Engineer: The target is a bacterial carboxymuconolactone decarboxylase protein: MNAERYERGARMLAAVDGVAGLEVVETLAKSFPDFARYVVEFPFGDIYTREGLGLRERELATVAALCALGNALSQLRVHVHAALHVGCKPGEVVEVVMQMAVYAGFPAALNGLSVVREVFAETGIQLPLD

The starting minibinder is: DFDERSRRILYELARRNPENLNDFYEYILERPDTPGGILAVRAIKSVGIPSGEIPPDTRERLRRLAADPAVSDETREHLEAILA

In silico complex, binder last:
Amino acid sequence: MNAERYERGARMLAAVDGVAGLEVVETLAKSFPDFARYVVEFPFGDIYTREGLGLRERELATVAALCALGNALSQLRVHVHAALHVGCKPGEVVEVVMQMAVYAGFPAALNGLSVVREVFAETGIQLPLD
Amino acid sequence: DFDERSRRILYELARRNPENLNDFYEYILERPDTPGGILAVRAIKSVGIPSGEIPPDTRERLRRLAADPAVSDETREHLEAILA
């Protein structure tokens, strides 16, 4: 009955997170197969498929949320990749993370910029952008 | 249609440069029946890329995988659909 939900989630996960998302599910499924299925079905199958917000905007909001949490840097890394993958400009990602200095403080923003720098180096994006 | 949105993103990556999907093809080729490999093969099948637009070397490797008796029936069916 929920095969459609899983299939929808799989397409969205691949489209948003690319192979980094596949690796997360691969690793998670070895130890926690039900939770791996929940990751596919709910965030990607149910939430990201909703019409009210585009994928660019969802990833920028996700980058903001993970940066502001301050303790989710491994997931921030996945979603900086995902933001670029769905078509966010590198400058937009930098702006979102810098903005978190206002709302989450400079330590969270500085840690977020470190993640951005690492991902940009891996994807061939030169810094500074200007 | 939201289901179409994810398909379009993957399709446009392939249209810009067939090599943009190489990481997904390599994942399938190396891990065809693992949880991640199953996700990758289902995602690629759902895109509907004409098989002639798949890089020729990759297409041949996928064909060999589809013929491999160790590959599950489900993955073989998906690979055959991709290669049609």

Analyst: All structures and binding outcomes here are computed predictions, not laboratory measurements.

Engineer: What happens to binding if we go with p.Phe2Asp and p.Leu10Lys in the binder? The starting template has no reliable pose, so neither residue has known contacts.

Analyst: Predicted binding gets weaker, and the template stays. This mutant can't be placed reliably either, so contacts offer no explanation.

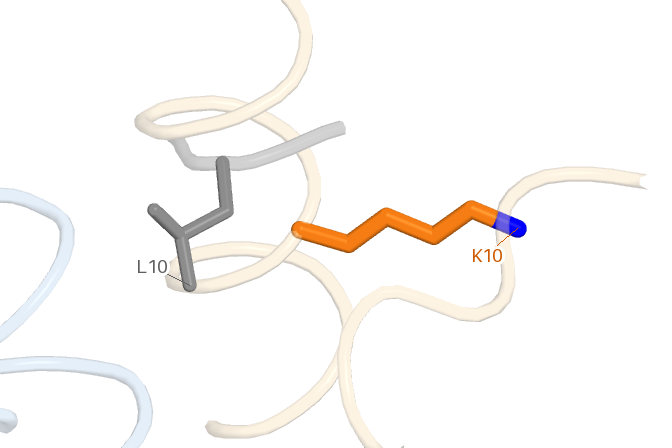
The p.Leu10Lys site, template overlaid on the mutant's pose, with the old side chain gray, the new orange, and no target residue (otherwise blue) near enough to draw. Each close-up shows one of several predicted models, with close polar atoms joined by dashes; only those that persist from model to model count as bonds in the text.

Engineer: Does p.Phe24Val, in helix 2, impair binding?

Analyst: No, predicted binding is about the same, so we keep Phe24. The pose remains too uncertain to say what either side chain touches.

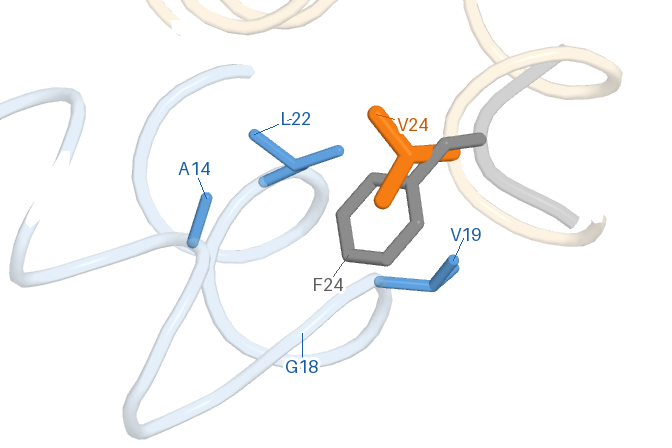
The p.Phe24Val site with target Ala14, Gly18, Val19 and Leu22.

Engineer: Would p.Arg5Asn, in helix 1, tighten or loosen the grip?

Analyst: Likely neither, by the prediction. Removing the charge leaves the pose unresolved, and Arg5 stays.

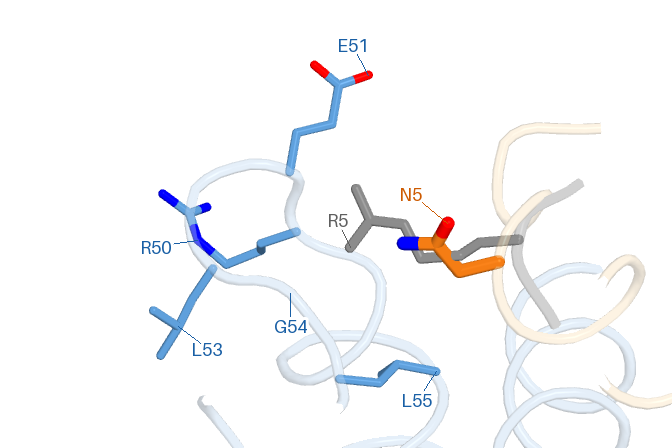
The p.Arg5Asn site with target Arg50, Glu51 and Leu55.

Engineer: Before I order p.Asp23Val in helix 2 with p.Leu39Trp in helix 3, do they hurt binding?

Analyst: Yes, predicted binding suffers, so both are dropped. Without a trustworthy pose or separate mutants, I can't assign a cause.

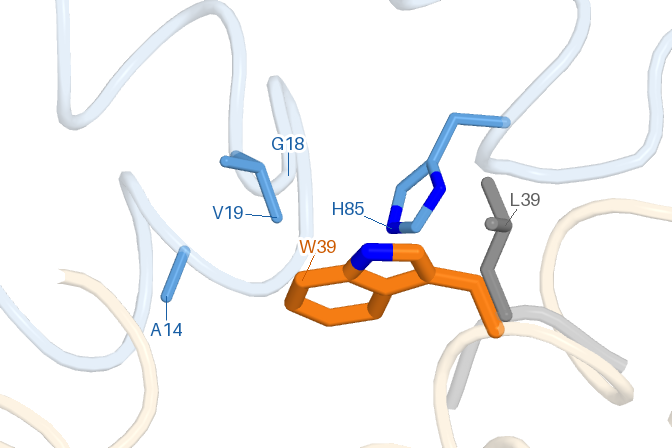
The p.Leu39Trp site, template overlaid on the mutant's pose, with target Ala14, Gly18, Val19 and His85.

Engineer: Would p.Phe2Arg, at the start of helix 1, disrupt binding?

Analyst: No, it greatly enhances predicted binding, and this mutant becomes the template. There is now a credible pose, with binder Arg2 lying against target Arg8 and Thr49 and hydrogen bonding to the backbone of target Asp46. A long hydrogen bond donor probably suits this polar patch better than an aromatic ring, despite the nearby positive charge.

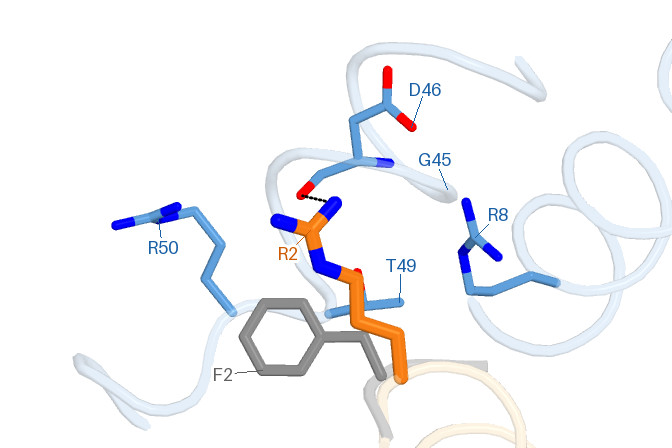
The p.Phe2Arg site, earlier binder overlaid on the mutant's pose, with target Arg8, Asp46 and Thr49.

Engineer: Binder Gly37, in helix 3, only grazes target Glu26. What happens with p.Gly37Lys?

Analyst: Predicted binding gets much weaker, and the pose becomes uncertain. This spot may need glycine's small size or backbone freedom, so we keep it.

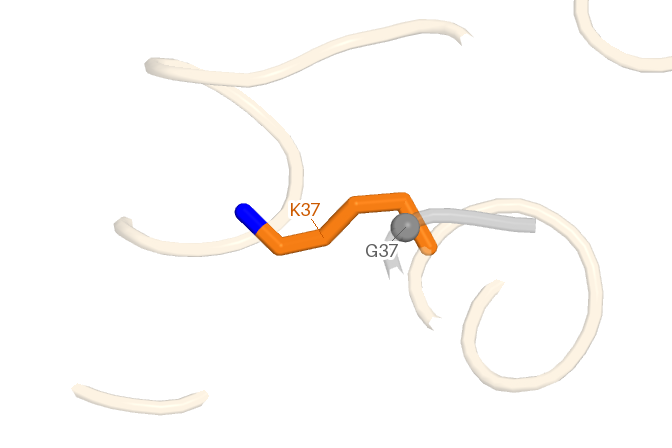
The p.Gly37Lys site, overlaid on the template's pose, with no target residue near enough to draw.

Engineer: Binder Leu10, in helix 1, rests against target Arg11, Ala14 and Ala15. Does p.Leu10Ala impair binding?

Analyst: No, it improves predicted binding and joins the template. Binder Ala10 touches only target Arg11, but binder Asn17 now reaches target His85, and binder Leu39 adds target Tyr6 and Val40. Some contacts go, including the salt bridge from binder Lys45 to target Glu7. A smaller side chain may let the helices settle more favorably.

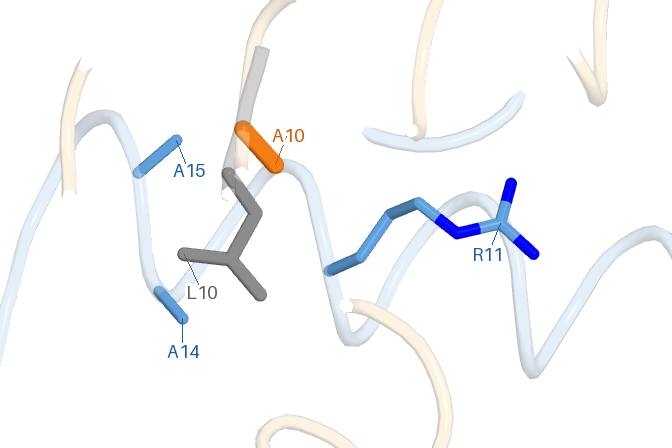
The p.Leu10Ala site with target Arg11, Ala14 and Ala15.

Engineer: Binder Ala40, in helix 3, touches target Leu22. Would p.Ala40Tyr tighten or loosen the grip?

Analyst: Loosen it sharply, the prediction says, so Ala40 stays. No dependable pose remains, plausibly because the ring can't fit where a methyl group sits.

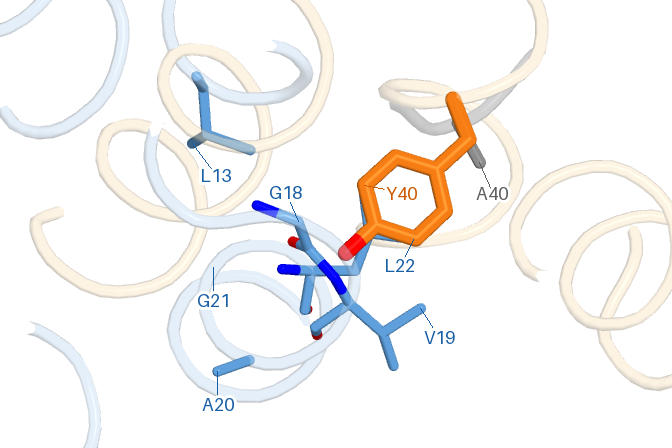
The p.Ala40Tyr site, overlaid on the template's pose, with target Leu13, Val19 and Leu22.

Engineer: Binder Leu39 nestles among target Tyr6, Ala10, Leu13, Leu22, Val25 and Val40. Before I put p.Leu39Arg on the order sheet, does it hurt binding?

Analyst: Yes, predicted binding suffers badly, and we keep Leu39. The binder can no longer be placed with confidence, probably because burying a charge in this hydrophobic pocket is costly.

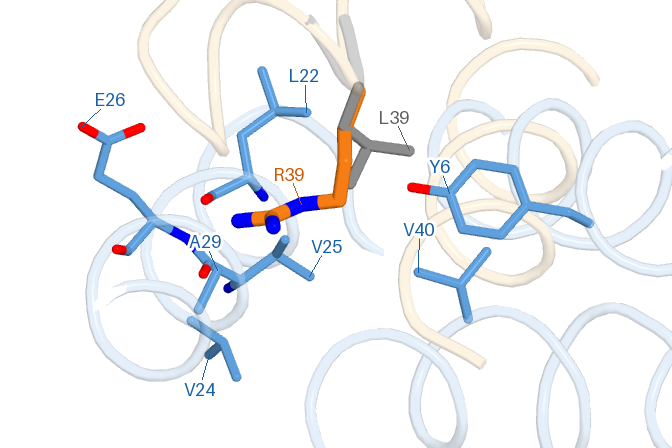
The p.Leu39Arg site, overlaid on the template's pose, with target Tyr6, Leu22, Val25 and Val40.

Engineer: Binder Ala14, in helix 1, makes no consistent contact. Would p.Ala14Phe disrupt binding?

Analyst: No, it enhances predicted binding and is carried forward. The ring covers target Ala14 and Ala15, while binder Asn20 trades its contacts with target His85 for a hydrogen bond to the backbone of target Ala14. The larger side chain seems to reach a nonpolar surface that alanine can't.

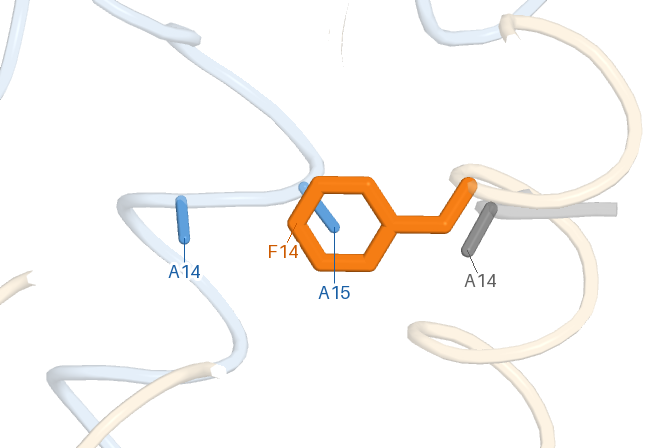
The binder's p.Ala14Phe site with target Ala14 and Ala15.

Engineer: Binder Ala10 touches target Arg11, and binder Asp23 touches target Val19. What happens if we go with p.Ala10Ile and p.Asp23Leu?

Analyst: Binding is predicted to weaken, so the template stands. Binder Ile10 adds target Met12 and Ala15, and binder Leu23 still meets target Val19, but binder Asp3 loses its salt bridge to target Arg11. Bulk at position 10 may displace helix 1, though either substitution could be responsible.

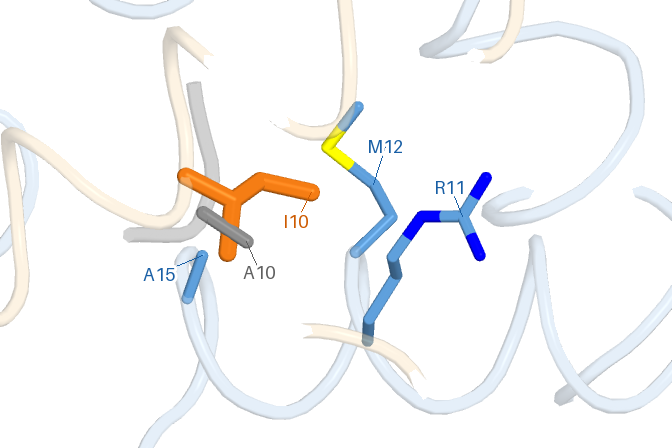
The p.Ala10Ile site with target Arg11, Met12 and Ala15.

Engineer: Binder Pro35, in helix 3, sits against target Glu26 and Ala29. Does p.Pro35Leu impair binding?

Analyst: No, predicted binding is left about as it is, and Pro35 stays. The leucine meets target Ala29 and Lys30. Binder Ser6 gains a contact with target Arg8, while polar links to target Glu23 and Glu26 disappear, so gains and losses may cancel.

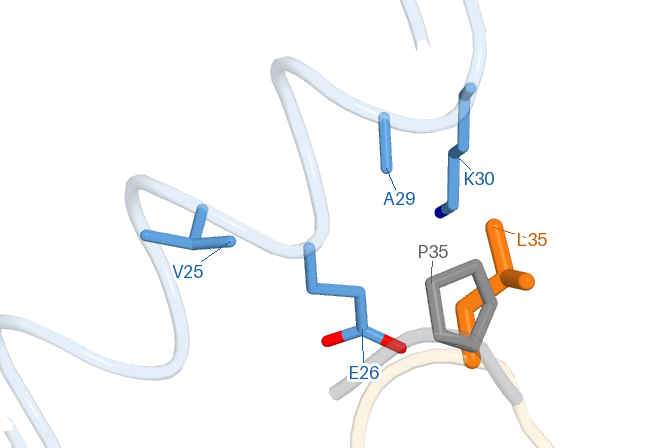
The p.Pro35Leu site with target Glu26, Ala29 and Lys30.

Engineer: Binder Phe14 covers target Ala14 and Ala15. Would p.Phe14Ile tighten or loosen the grip?

Analyst: It's expected to loosen it, so we keep Phe14. Isoleucine reaches only target Ala15, and binder Asn17, Asn20 and Asp23 lose contacts. Its branching close to the backbone may fit poorly here.

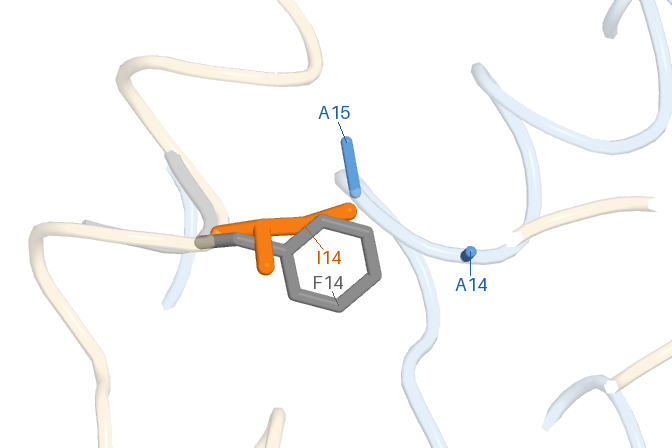
The p.Phe14Ile site with target Ala14 and Ala15.

Engineer: Binder Asp23 touches target Val19, and binder Ser46, in helix 3, hydrogen bonds to target Arg11 and the backbone of target Glu7. Before I order p.Asp23Tyr with p.Ser46Asp, do they hurt binding?

Analyst: Yes, computed binding suffers, and neither is kept. The tyrosine still touches target Val19. The new aspartate forms a salt bridge with target Arg11, but gives up serine's bond to the backbone and sits near negatively charged target Glu7. Repulsion may contribute, though I can't separate the two substitutions.

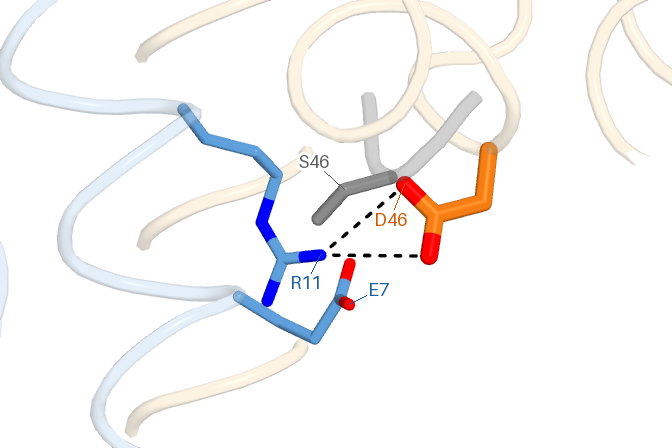
The p.Ser46Asp site with target Glu7 and Arg11.

Engineer: Binder Ala10 meets target Arg11, while binder Arg42, in helix 3, leans on target Tyr6 and forms a salt bridge with target Glu7. Would p.Ala10Tyr with p.Arg42Val disrupt binding?

Analyst: Yes, predicted binding is severely disrupted, and the template stays. The tyrosine adds target Ala14 and Ala15, and the valine touches target Tyr6 and Glu7 without the bridge. Binder Arg5, Ser6 and Phe14 all lose contacts, which suggests tyrosine pushes helix 1 out of place, though this pair can't prove it.

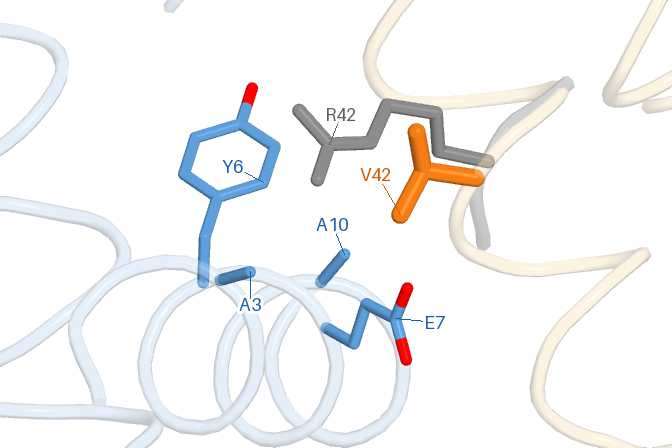
The p.Arg42Val site with target Ala3, Tyr6, Glu7 and Ala10.

Engineer: Back to binder Phe14, on target Ala14 and Ala15: what happens with p.Phe14Leu?

Analyst: Nothing really; predicted binding is roughly unchanged, and Phe14 stays. Like isoleucine, leucine touches only target Ala15, and binder Asn17 loses target His85. However, binder Asn20 and Asp23 hold their contacts, perhaps because leucine branches farther from the backbone.

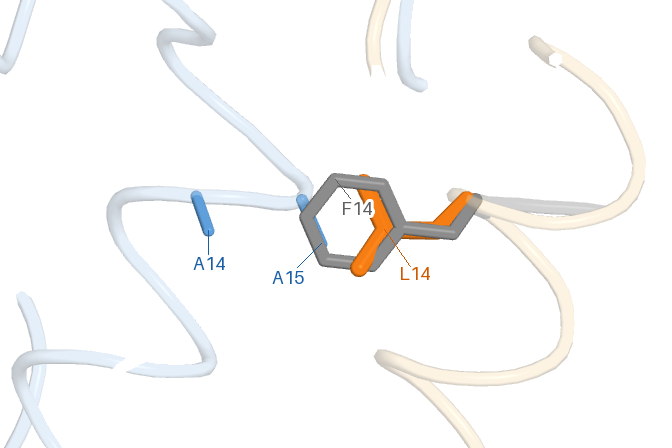
The p.Phe14Leu site with target Ala14 and Ala15.

Engineer: Binder Tyr27, in helix 2, lies across target Val19, Leu22 and Glu23 and hydrogen bonds to target Glu26. Binder Arg42 still engages target Tyr6 and Glu7. Does p.Tyr27Asn with p.Arg42Val impair binding?

Analyst: No, predicted binding improves, and both enter the template. The asparagine touches only target Leu22, the valine meets target Tyr6 and Glu7, and binder Lys45 takes over the salt bridge to that glutamate. With so much contact lost, the gain has no clear explanation, and neither substitution earns sole credit. It does point to Tyr10 as the likelier problem in the earlier pairing.

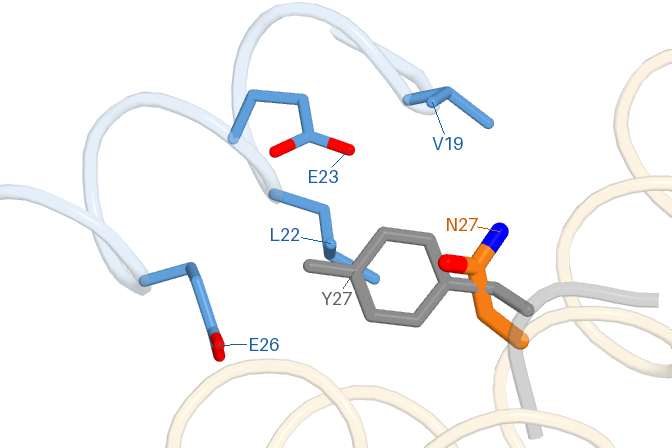
The p.Tyr27Asn site with target Val19, Leu22, Glu23 and Glu26.

Engineer: Binder Ile9, in helix 1, touches target Met12, and binder Phe24 rests on target Ala14, Gly18, Val19 and Leu22. Would p.Ile9Trp with p.Phe24Val tighten or loosen the grip?

Analyst: Likely neither, as modelled, so the template is unchanged. The tryptophan reaches target Met12 and Thr49, while the valine only brushes the patch phenylalanine covers. Added packing in one place may offset the loss in the other.

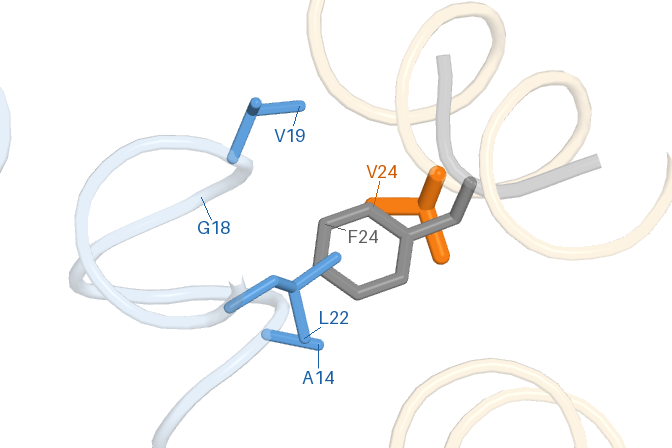
The p.Phe24Val site with target Ala14, Gly18, Val19 and Leu22.

Engineer: Which design ranks best overall?

Analyst: The template carrying p.Phe2Arg, p.Leu10Ala, p.Ala14Phe, p.Tyr27Asn and p.Arg42Val. It has a confidently modelled interface and is predicted to bind far better than the start. Its sequence is: DRDERSRRIAYELFRRNPENLNDFYENILERPDTPGGILAVVAIKSVGIPSGEIPPDTRERLRRLAADPAVSDETREHLEAILA

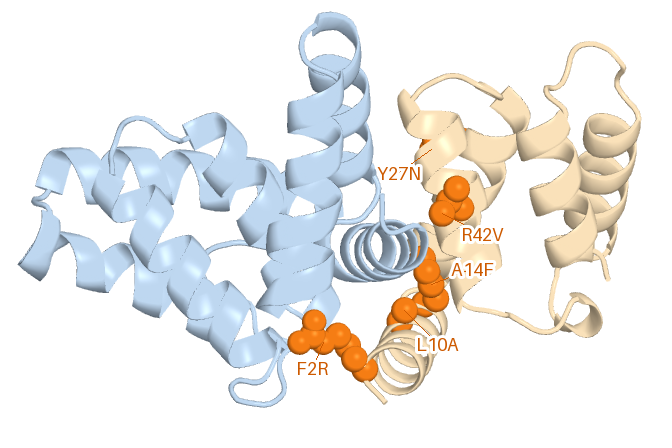
The whole final complex, target pale blue and binder pale orange, with side chains that differ from the start as orange spheres.

Engineer: What does this target want from a binder?

Analyst: On binder helix 1, the predictions favor arginine at position 2 against target Arg8 and Thr49, a small alanine at 10 beside target Arg11, and phenylalanine or leucine at 14 over target Ala15. On helix 3, they favor leucine at 39 in the hydrophobic pocket around target Leu22, Val25 and Val40, with small residues at binder positions 37 and 40. Binder Asn27 and Val42 are supported only as a pair.

Modelled salt bridges surround that packing: binder Asp3 with target Arg8 and Arg11, binder Arg5 with target Glu51, binder Arg31 with target Glu23 and Glu26, and binder Lys45 with target Glu7. Their individual value is not established.

In the binder, the predictions argue against lysine at 37, arginine at 39, tyrosine at 40, isoleucine at 14 and, less certainly, aspartate at 46. They also disfavor bulk at 10, where touching more of the target appears to cost contacts elsewhere.